The starting design was a nanobody that sat against a bacterial response regulatory domain-containing protein, using all three CDRs and part of its framework to cover a patch of helices and loops. All structures and outcomes here were computed, so every change in binding is a prediction rather than a measurement.

Target sequence: MPTGDGKGRRILVVDDEADIVNLLVEILTREGHQADTAPNGAAALTLVEGREYDLILCDLRMPVLDGPGFYRELQQRRPELVRRLVFITGDALSSSMAAFLSEAARPRLPKPFSVPEIREIVARALSEGQAEPS

Starting nanobody: EVQLVESGGGVVQPGGSLRLSCVASRINFEDYFMAWYRQTPGNQRDWLATILDDEYISYADSVKGRFTVSRDNAKNTVYLQMNSLRPEDTALYYCRDTNGRYWGQGTLVTVSS

Modelled complex:
Amino acid sequence: MPTGDGKGRRILVVDDEADIVNLLVEILTREGHQADTAPNGAAALTLVEGREYDLILCDLRMPVLDGPGFYRELQQRRPELVRRLVFITGDALSSSMAAFLSEAARPRLPKPFSVPEIREIVARALSEGQAEPS
Amino acid sequence: EVQLVESGGGVVQPGGSLRLSCVASRINFEDYFMAWYRQTPGNQRDWLATILDDEYISYADSVKGRFTVSRDNAKNTVYLQMNSLRPEDTALYYCRDTNGRYWGQGTLVTVSS
């Protein structure tokens, strides 16, 4: 699954804000990808049990199960998916959220984001998640 | 820091029309999705419409066919044309760039006979 081949990927968008989800899905679709959506971490866990995802874009603050909670469940249930996780972060982070992000060491897409920023982080994350030949 | 200033609200009769404007102080305004919301007292803000460009414009079912969103990137402005207004459209209307944290004062639309 090399990068740059034009082959569409399947991406999971996990965010409780419908307008944000719709923006991300639009840009992912323009880039040739398929997108599934979940409004929180619990719904996302159900989806990853039934389908393989090349990338997961996950918000930090969500009802029911938040980003850190989803991350910890993934570590236990589907540890191979952790490397495919990118967090969507707010303007200001609490010290606990900043510590979590440092510990998880996953790429971040800060809000508010522009179209070029979405394109760049998705392309980079898909390249890294596919484990480049060396 | 981003500022968003809504204007154009007022009092209209049912069936009437209003055009709202929102001026944004954002560098590279054209790279951001812009959206309109409305809020009644005691409730969360309801999403109405989102626009990026000519190829992406989306509406909530409650306003589809009656409201039209547009933008003028040279003026850093997004518009909401509201037609066939109903009493249930009475609300404070806000614009917002993609998930920005700040909400302005909004512009009040009152639809009553």

Residues are numbered sequentially along each chain, without an antibody numbering scheme. In CDR1, D31 made a backbone-to-backbone hydrogen bond with target V115 and touched target P116, Y32 lay against target F113 and S114, and F33 met the target's hydrophobic L23, I27 and V115. In CDR2, L52 also touched target V115, D53 formed a salt bridge with target R30, and Y56 rested on target E26.

In CDR3, T98 touched target F113, N99 lay against target I20 and P112, and R96 and R101 formed salt bridges with target E17 and D91, respectively. Two framework residues met target D19, Y37 through a hydrogen bond and W47 through packing.

The first mutant combined Y32A and T98E and was far inferior to the starting design by the score. It could not be placed reliably on the target, so its contacts were unknown. Both original residues had touched target F113. Alanine removed an aromatic ring and glutamate brought a charge toward that nonpolar side chain, and either could have done the damage.

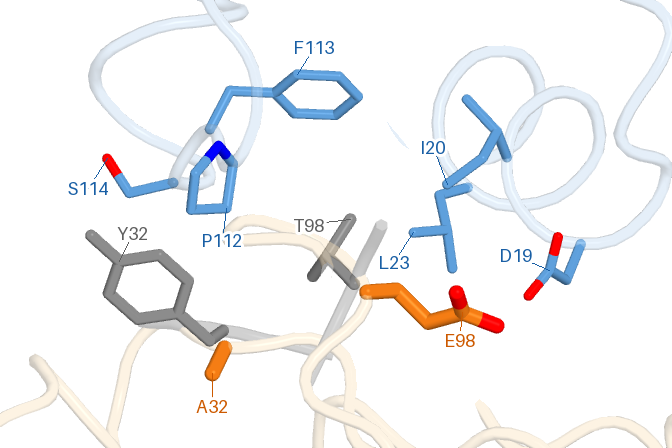
T98E and Y32A laid onto the earlier pose near target I20, F113 and S114, with old side chains in gray, new ones in orange and target residues in blue. The close-ups each come from a single predicted structure, whose polar contacts are dashed; the description keeps to bonds found in a majority of the models.

D31Y, made alone, was inferior by the score. The backbone hydrogen bond from D31 to target V115 did not in principle require aspartate, but a bulky ring may have fitted poorly beside target P116. With no dependable pose for the mutant, that remained a guess.

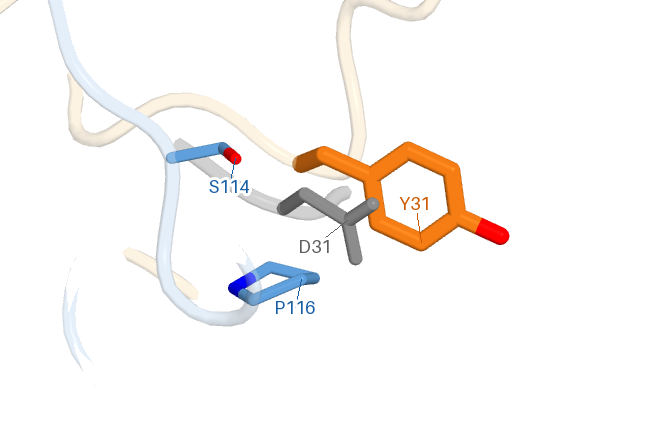
D31Y beside target S114 and P116.

By the score, Y56R was inferior to the starting design. Tyrosine had rested on target E26, and arginine might have been expected to pair with that acid, yet the mutant had no well-defined pose. A nearby opposite charge was apparently not enough to make up for the ring.

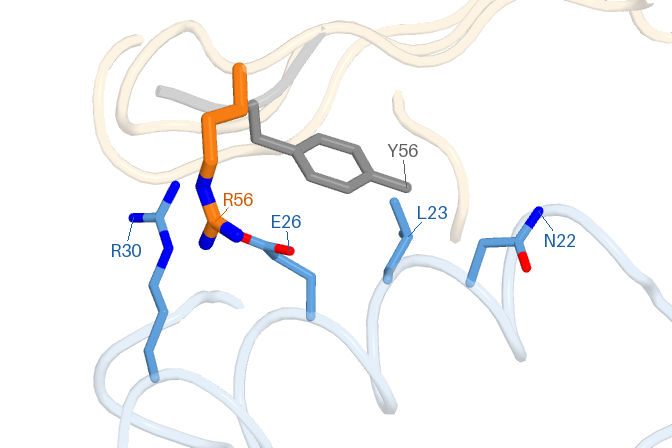
Y56R laid onto the earlier pose near target N22, L23, E26 and R30.

Pairing Y32M with Y56S gave a mutant that was far inferior by the score. One tyrosine had covered target F113 and S114, and the other target E26. Flexible methionine and small serine may have offered poorer packing surfaces, but their placement was uncertain and their effects could not be separated.

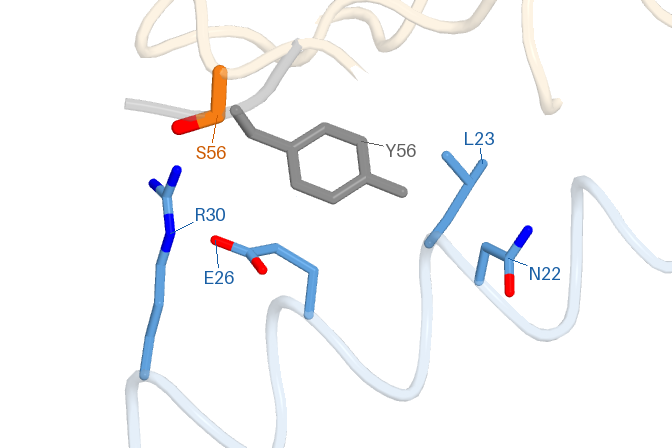
Y56S laid onto the earlier pose near target N22, L23, E26 and R30.

The mutant carrying Y56L and N99Y came out far inferior by the score. It altered the contact with target E26 and put a large ring with a polar tip where asparagine had met target I20 and P112. No trustworthy pose emerged to show whether one edit or the combination was responsible.

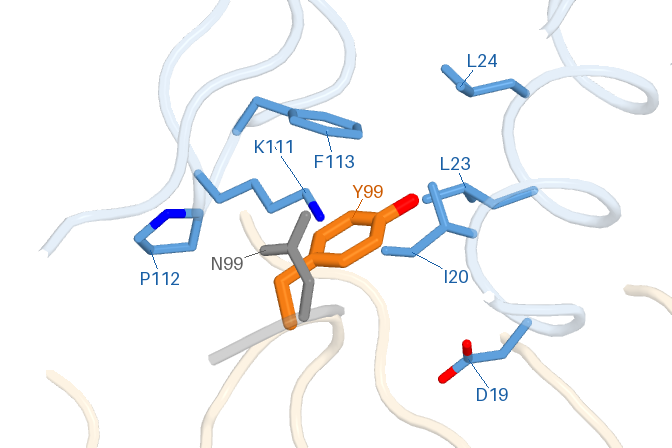
N99Y among target I20, K111, P112 and F113.

R26L together with N99K was far inferior by the score. Binder R26 had only grazed target P112, whereas N99 had lain against both that proline and target I20. A lysine there may have been uncomfortable against nonpolar surface and near target K111, although the modelled complex was too uncertain to confirm this.

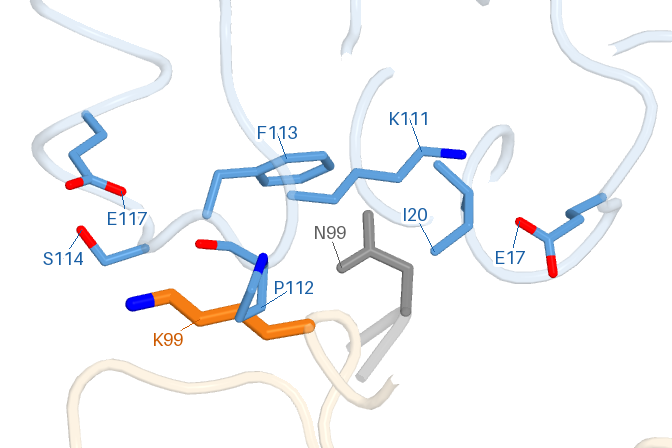
N99K laid onto the earlier pose near target I20, K111, P112 and F113.

With D31G and F33L, the design was inferior by the score, and it had no reliable pose. Glycine may have loosened the backbone that bonded to target V115, while leucine offered less surface than phenylalanine to target L23, I27 and V115. The starting design remained the best design so far.

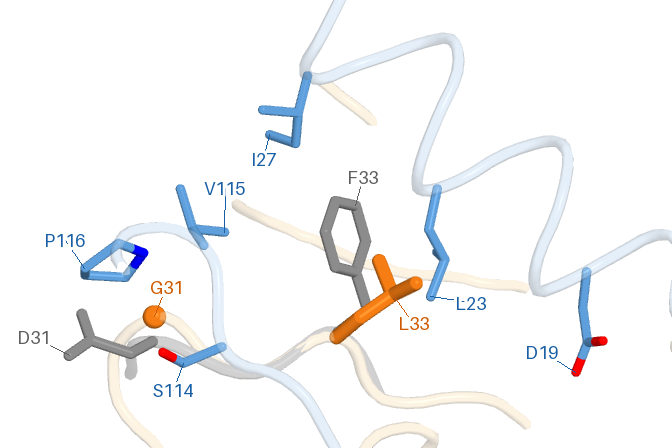
F33L and D31G laid onto the earlier pose near target L23, I27, V115 and P116.

The single edit I57K was superior by the score and gave a new best design so far. Neither isoleucine nor lysine at this CDR2 position made steady contact with the target, although binder T98 gained a contact with target D19. A positive charge may have suited this acidic face of the target from a distance, but the contacts did not clearly explain the gain.

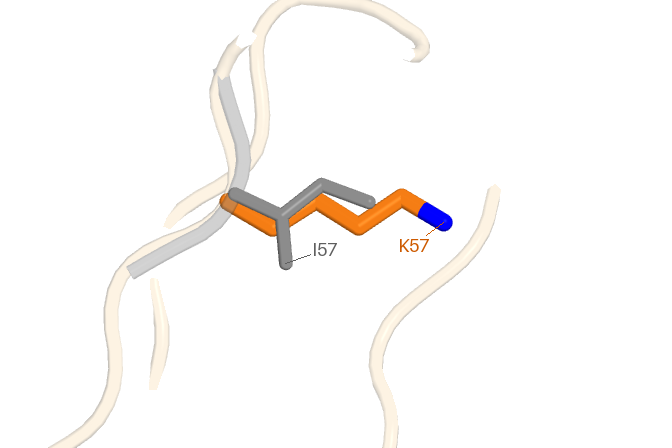
I57K, with no target residue close enough to be drawn.

Adding F33W and N99F produced a mutant far superior by the score, and both edits were kept. Where F33 had touched target L23, I27 and V115, the larger W33 reached target I20, L23, L24, I27, F113 and I118. N99 had by then been touching target P112 and F113 and hydrogen bonding to the latter's backbone. F99 gave up that bond and lay against target I20, K111, P112 and F113.

The pose also shifted. Binder A35 and Y37 gained packing against target D19, and binder W47 against target A18, while binder D31 lost its hold on target V115 and P116 and binder Y32 left target F113. Fuller burial of the hydrophobic patch probably outweighed these losses, though neither edit could be credited alone.

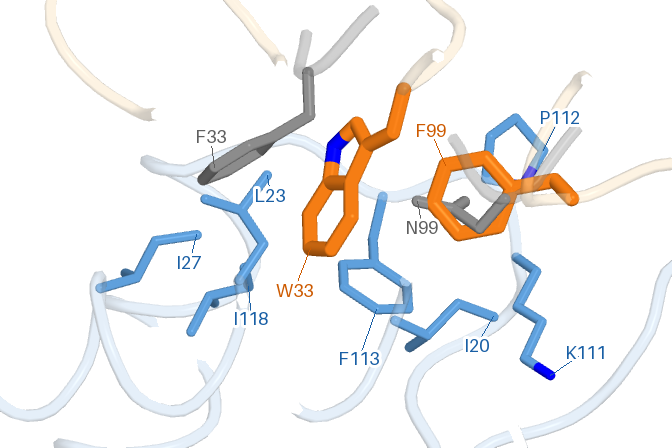
F33W and N99F among target I20, L23, I27, K111, P112, F113 and I118.

L52A and S58A, both in CDR2, were together superior by the score and were carried forward. Position 52 only brushed target L23 and V115 before and after. A58 kept serine's packing against target N22 and L23 but lost its hydrogen bond to the backbone of N22, and a salt bridge between binder E55 and target R30 also disappeared. These losses did not explain an improvement, though smaller or less polar side chains may have let the loop settle more comfortably.

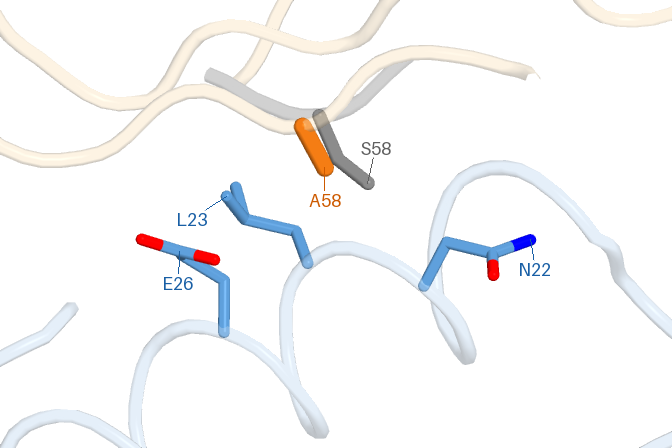
S58A beside target N22, L23 and E26.

Against the best design so far, Y56Q was far inferior by the score. In the current pose, tyrosine had spanned target I27, R30 and V115, and glutamine kept only the contact with R30. Binder W33 also lost target I20 and L24 while gaining target V115. This suggested that position 56 needed nonpolar surface to cover target I27, and perhaps helped to seat the tryptophan.

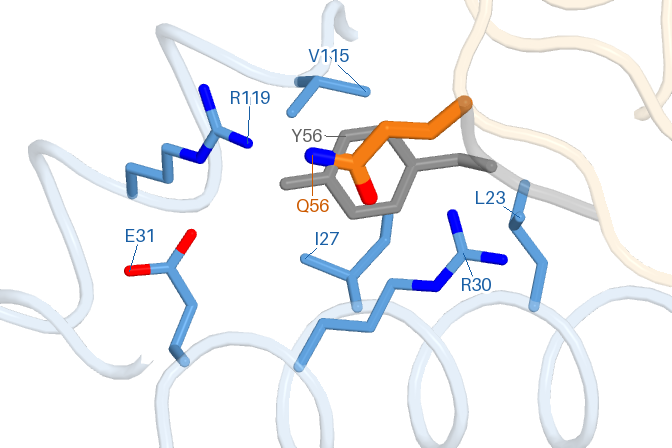
Y56Q near target I27, R30 and V115.

The combination of W33V and T50D proved far inferior by the score and left no credible pose. Valine was probably too small to replace tryptophan across target I20, L23, L24, I27 and F113. In CDR2, T50 had hydrogen bonded to the backbone of target D19 and touched both it and target L23, so aspartate there risked repulsion between two acids. Either problem might have been sufficient.

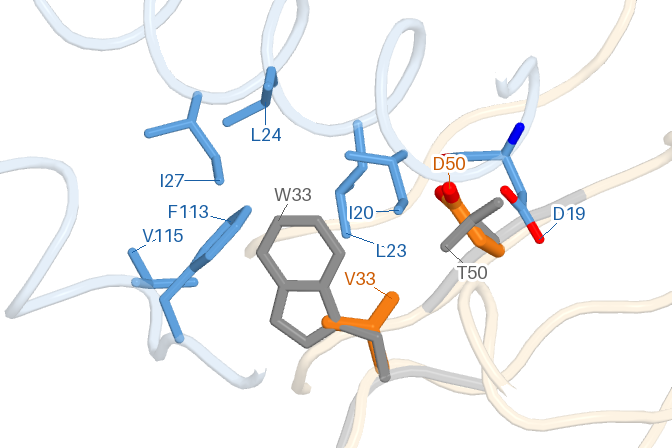
W33V and T50D laid onto the earlier pose near target D19, I20, L23, I27 and F113.

Y56L with T98V was superior by the score, and this mutant became the best design so far. Leucine kept the contacts with target I27 and R30 and exchanged target V115 for E26. Valine, similar in shape to threonine but without its hydroxyl, stayed against target D19 and added target I20. Binder W33 lost its contact with target L24.

Both edits plausibly improved the match to nonpolar surface, but neither was tested alone. Y56L had also appeared in an inferior mutant, alongside N99Y and before the pose shifted, which illustrated how little a pair of edits can reveal about either member.

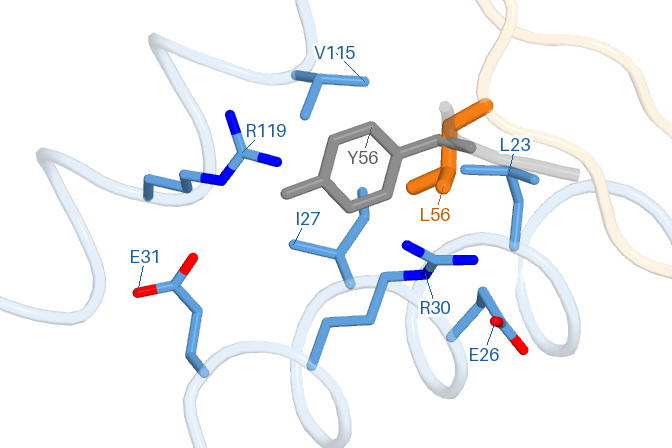
Y56L near target E26, I27, R30 and V115.

Introducing K57Y and A58N made the design far inferior by the score. Position 57 only skimmed target L23 and E26 with either side chain. N58 formed a hydrogen bond to the backbone of target N22 but lost alanine's packing against target N22 and L23, while binder L56 gained target V115. As with the earlier serine, a hydrogen bond from position 58 seemed to matter less than a compact fit, although both comparisons involved a second edit.

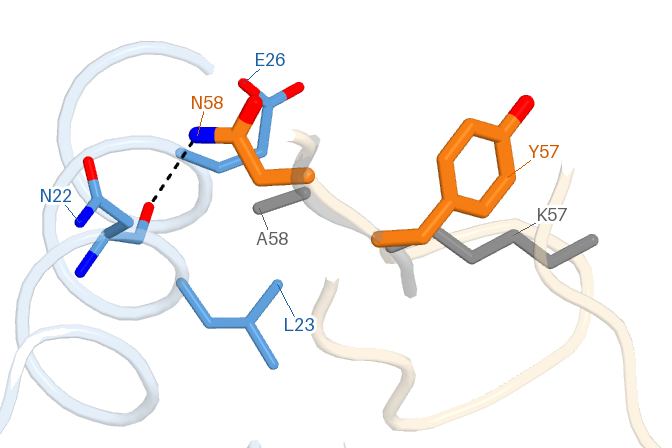
A58N and K57Y beside target N22, L23 and E26.

A mutant with A35I and T50N was far inferior by the score and could not be positioned with confidence. A35, in CDR1, had sat against target D19, while T50 had bonded to that residue's backbone and touched target L23. Isoleucine may have crowded the aspartate, and asparagine may have failed to reproduce threonine's combination of hydrogen bonding and packing.

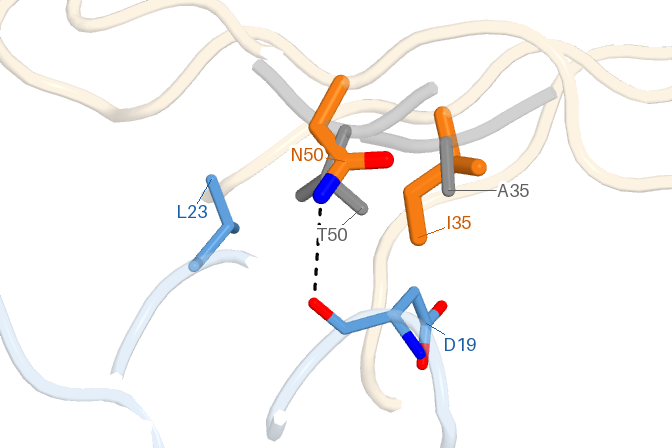
T50N and A35I beside target D19 and L23.

The best design overall therefore carried F33W, L52A, Y56L, I57K, S58A, T98V and N99F. It was far superior to the starting design by the score, and its interface was predicted with confidence.

Final nanobody: EVQLVESGGGVVQPGGSLRLSCVASRINFEDYWMAWYRQTPGNQRDWLATIADDELKAYADSVKGRFTVSRDNAKNTVYLQMNSLRPEDTALYYCRDVFGRYWGQGTLVTVSS

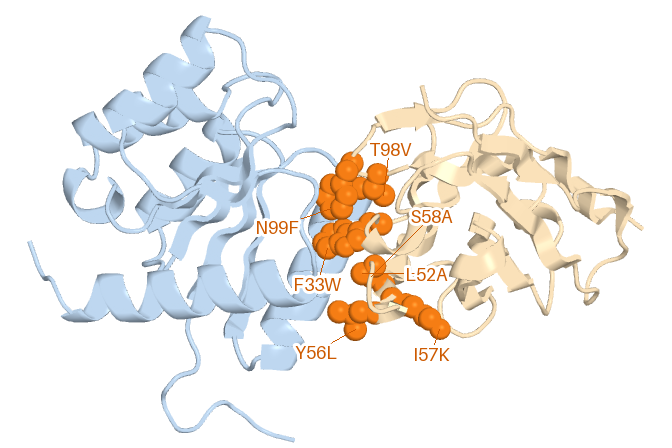
The whole final complex, with the target in pale blue, the binder in pale orange and the side chains that differ from the start as orange spheres.

Against this target, the predictions favored nonpolar cover for its hydrophobic patch. Large aromatic residues supplied much of it, with binder W33 on target L23, I27 and F113, and binder F99 along the target loop from K111 to F113. Aliphatic residues extended the cover, with binder L56 reaching target I27 and binder V98 reaching target I20. Small side chains were favored at binder positions 52 and 58, beside target L23, and lysine at 57 helped for reasons the contacts did not reveal.

The favored design also kept polar partners for the target's acidic E17 and D19. Binder Y37 and T50 hydrogen bonded to target D19, with binder A35 and W47 packed around it, while binder R96 formed salt bridges to both acids and R101 to E17. Of these, Y37, W47, R96 and R101 were never edited, so their importance was inferred from contacts alone.

The predictions argued most directly against arginine or glutamine at binder position 56 and, in the starting pose, tyrosine at 31. With the caution owed to paired edits, they also disfavored losing the aromatic ring at 32 or 33, placing a charge at 98 or 99, enlarging 35 or 58, and exchanging T50 for aspartate or asparagine.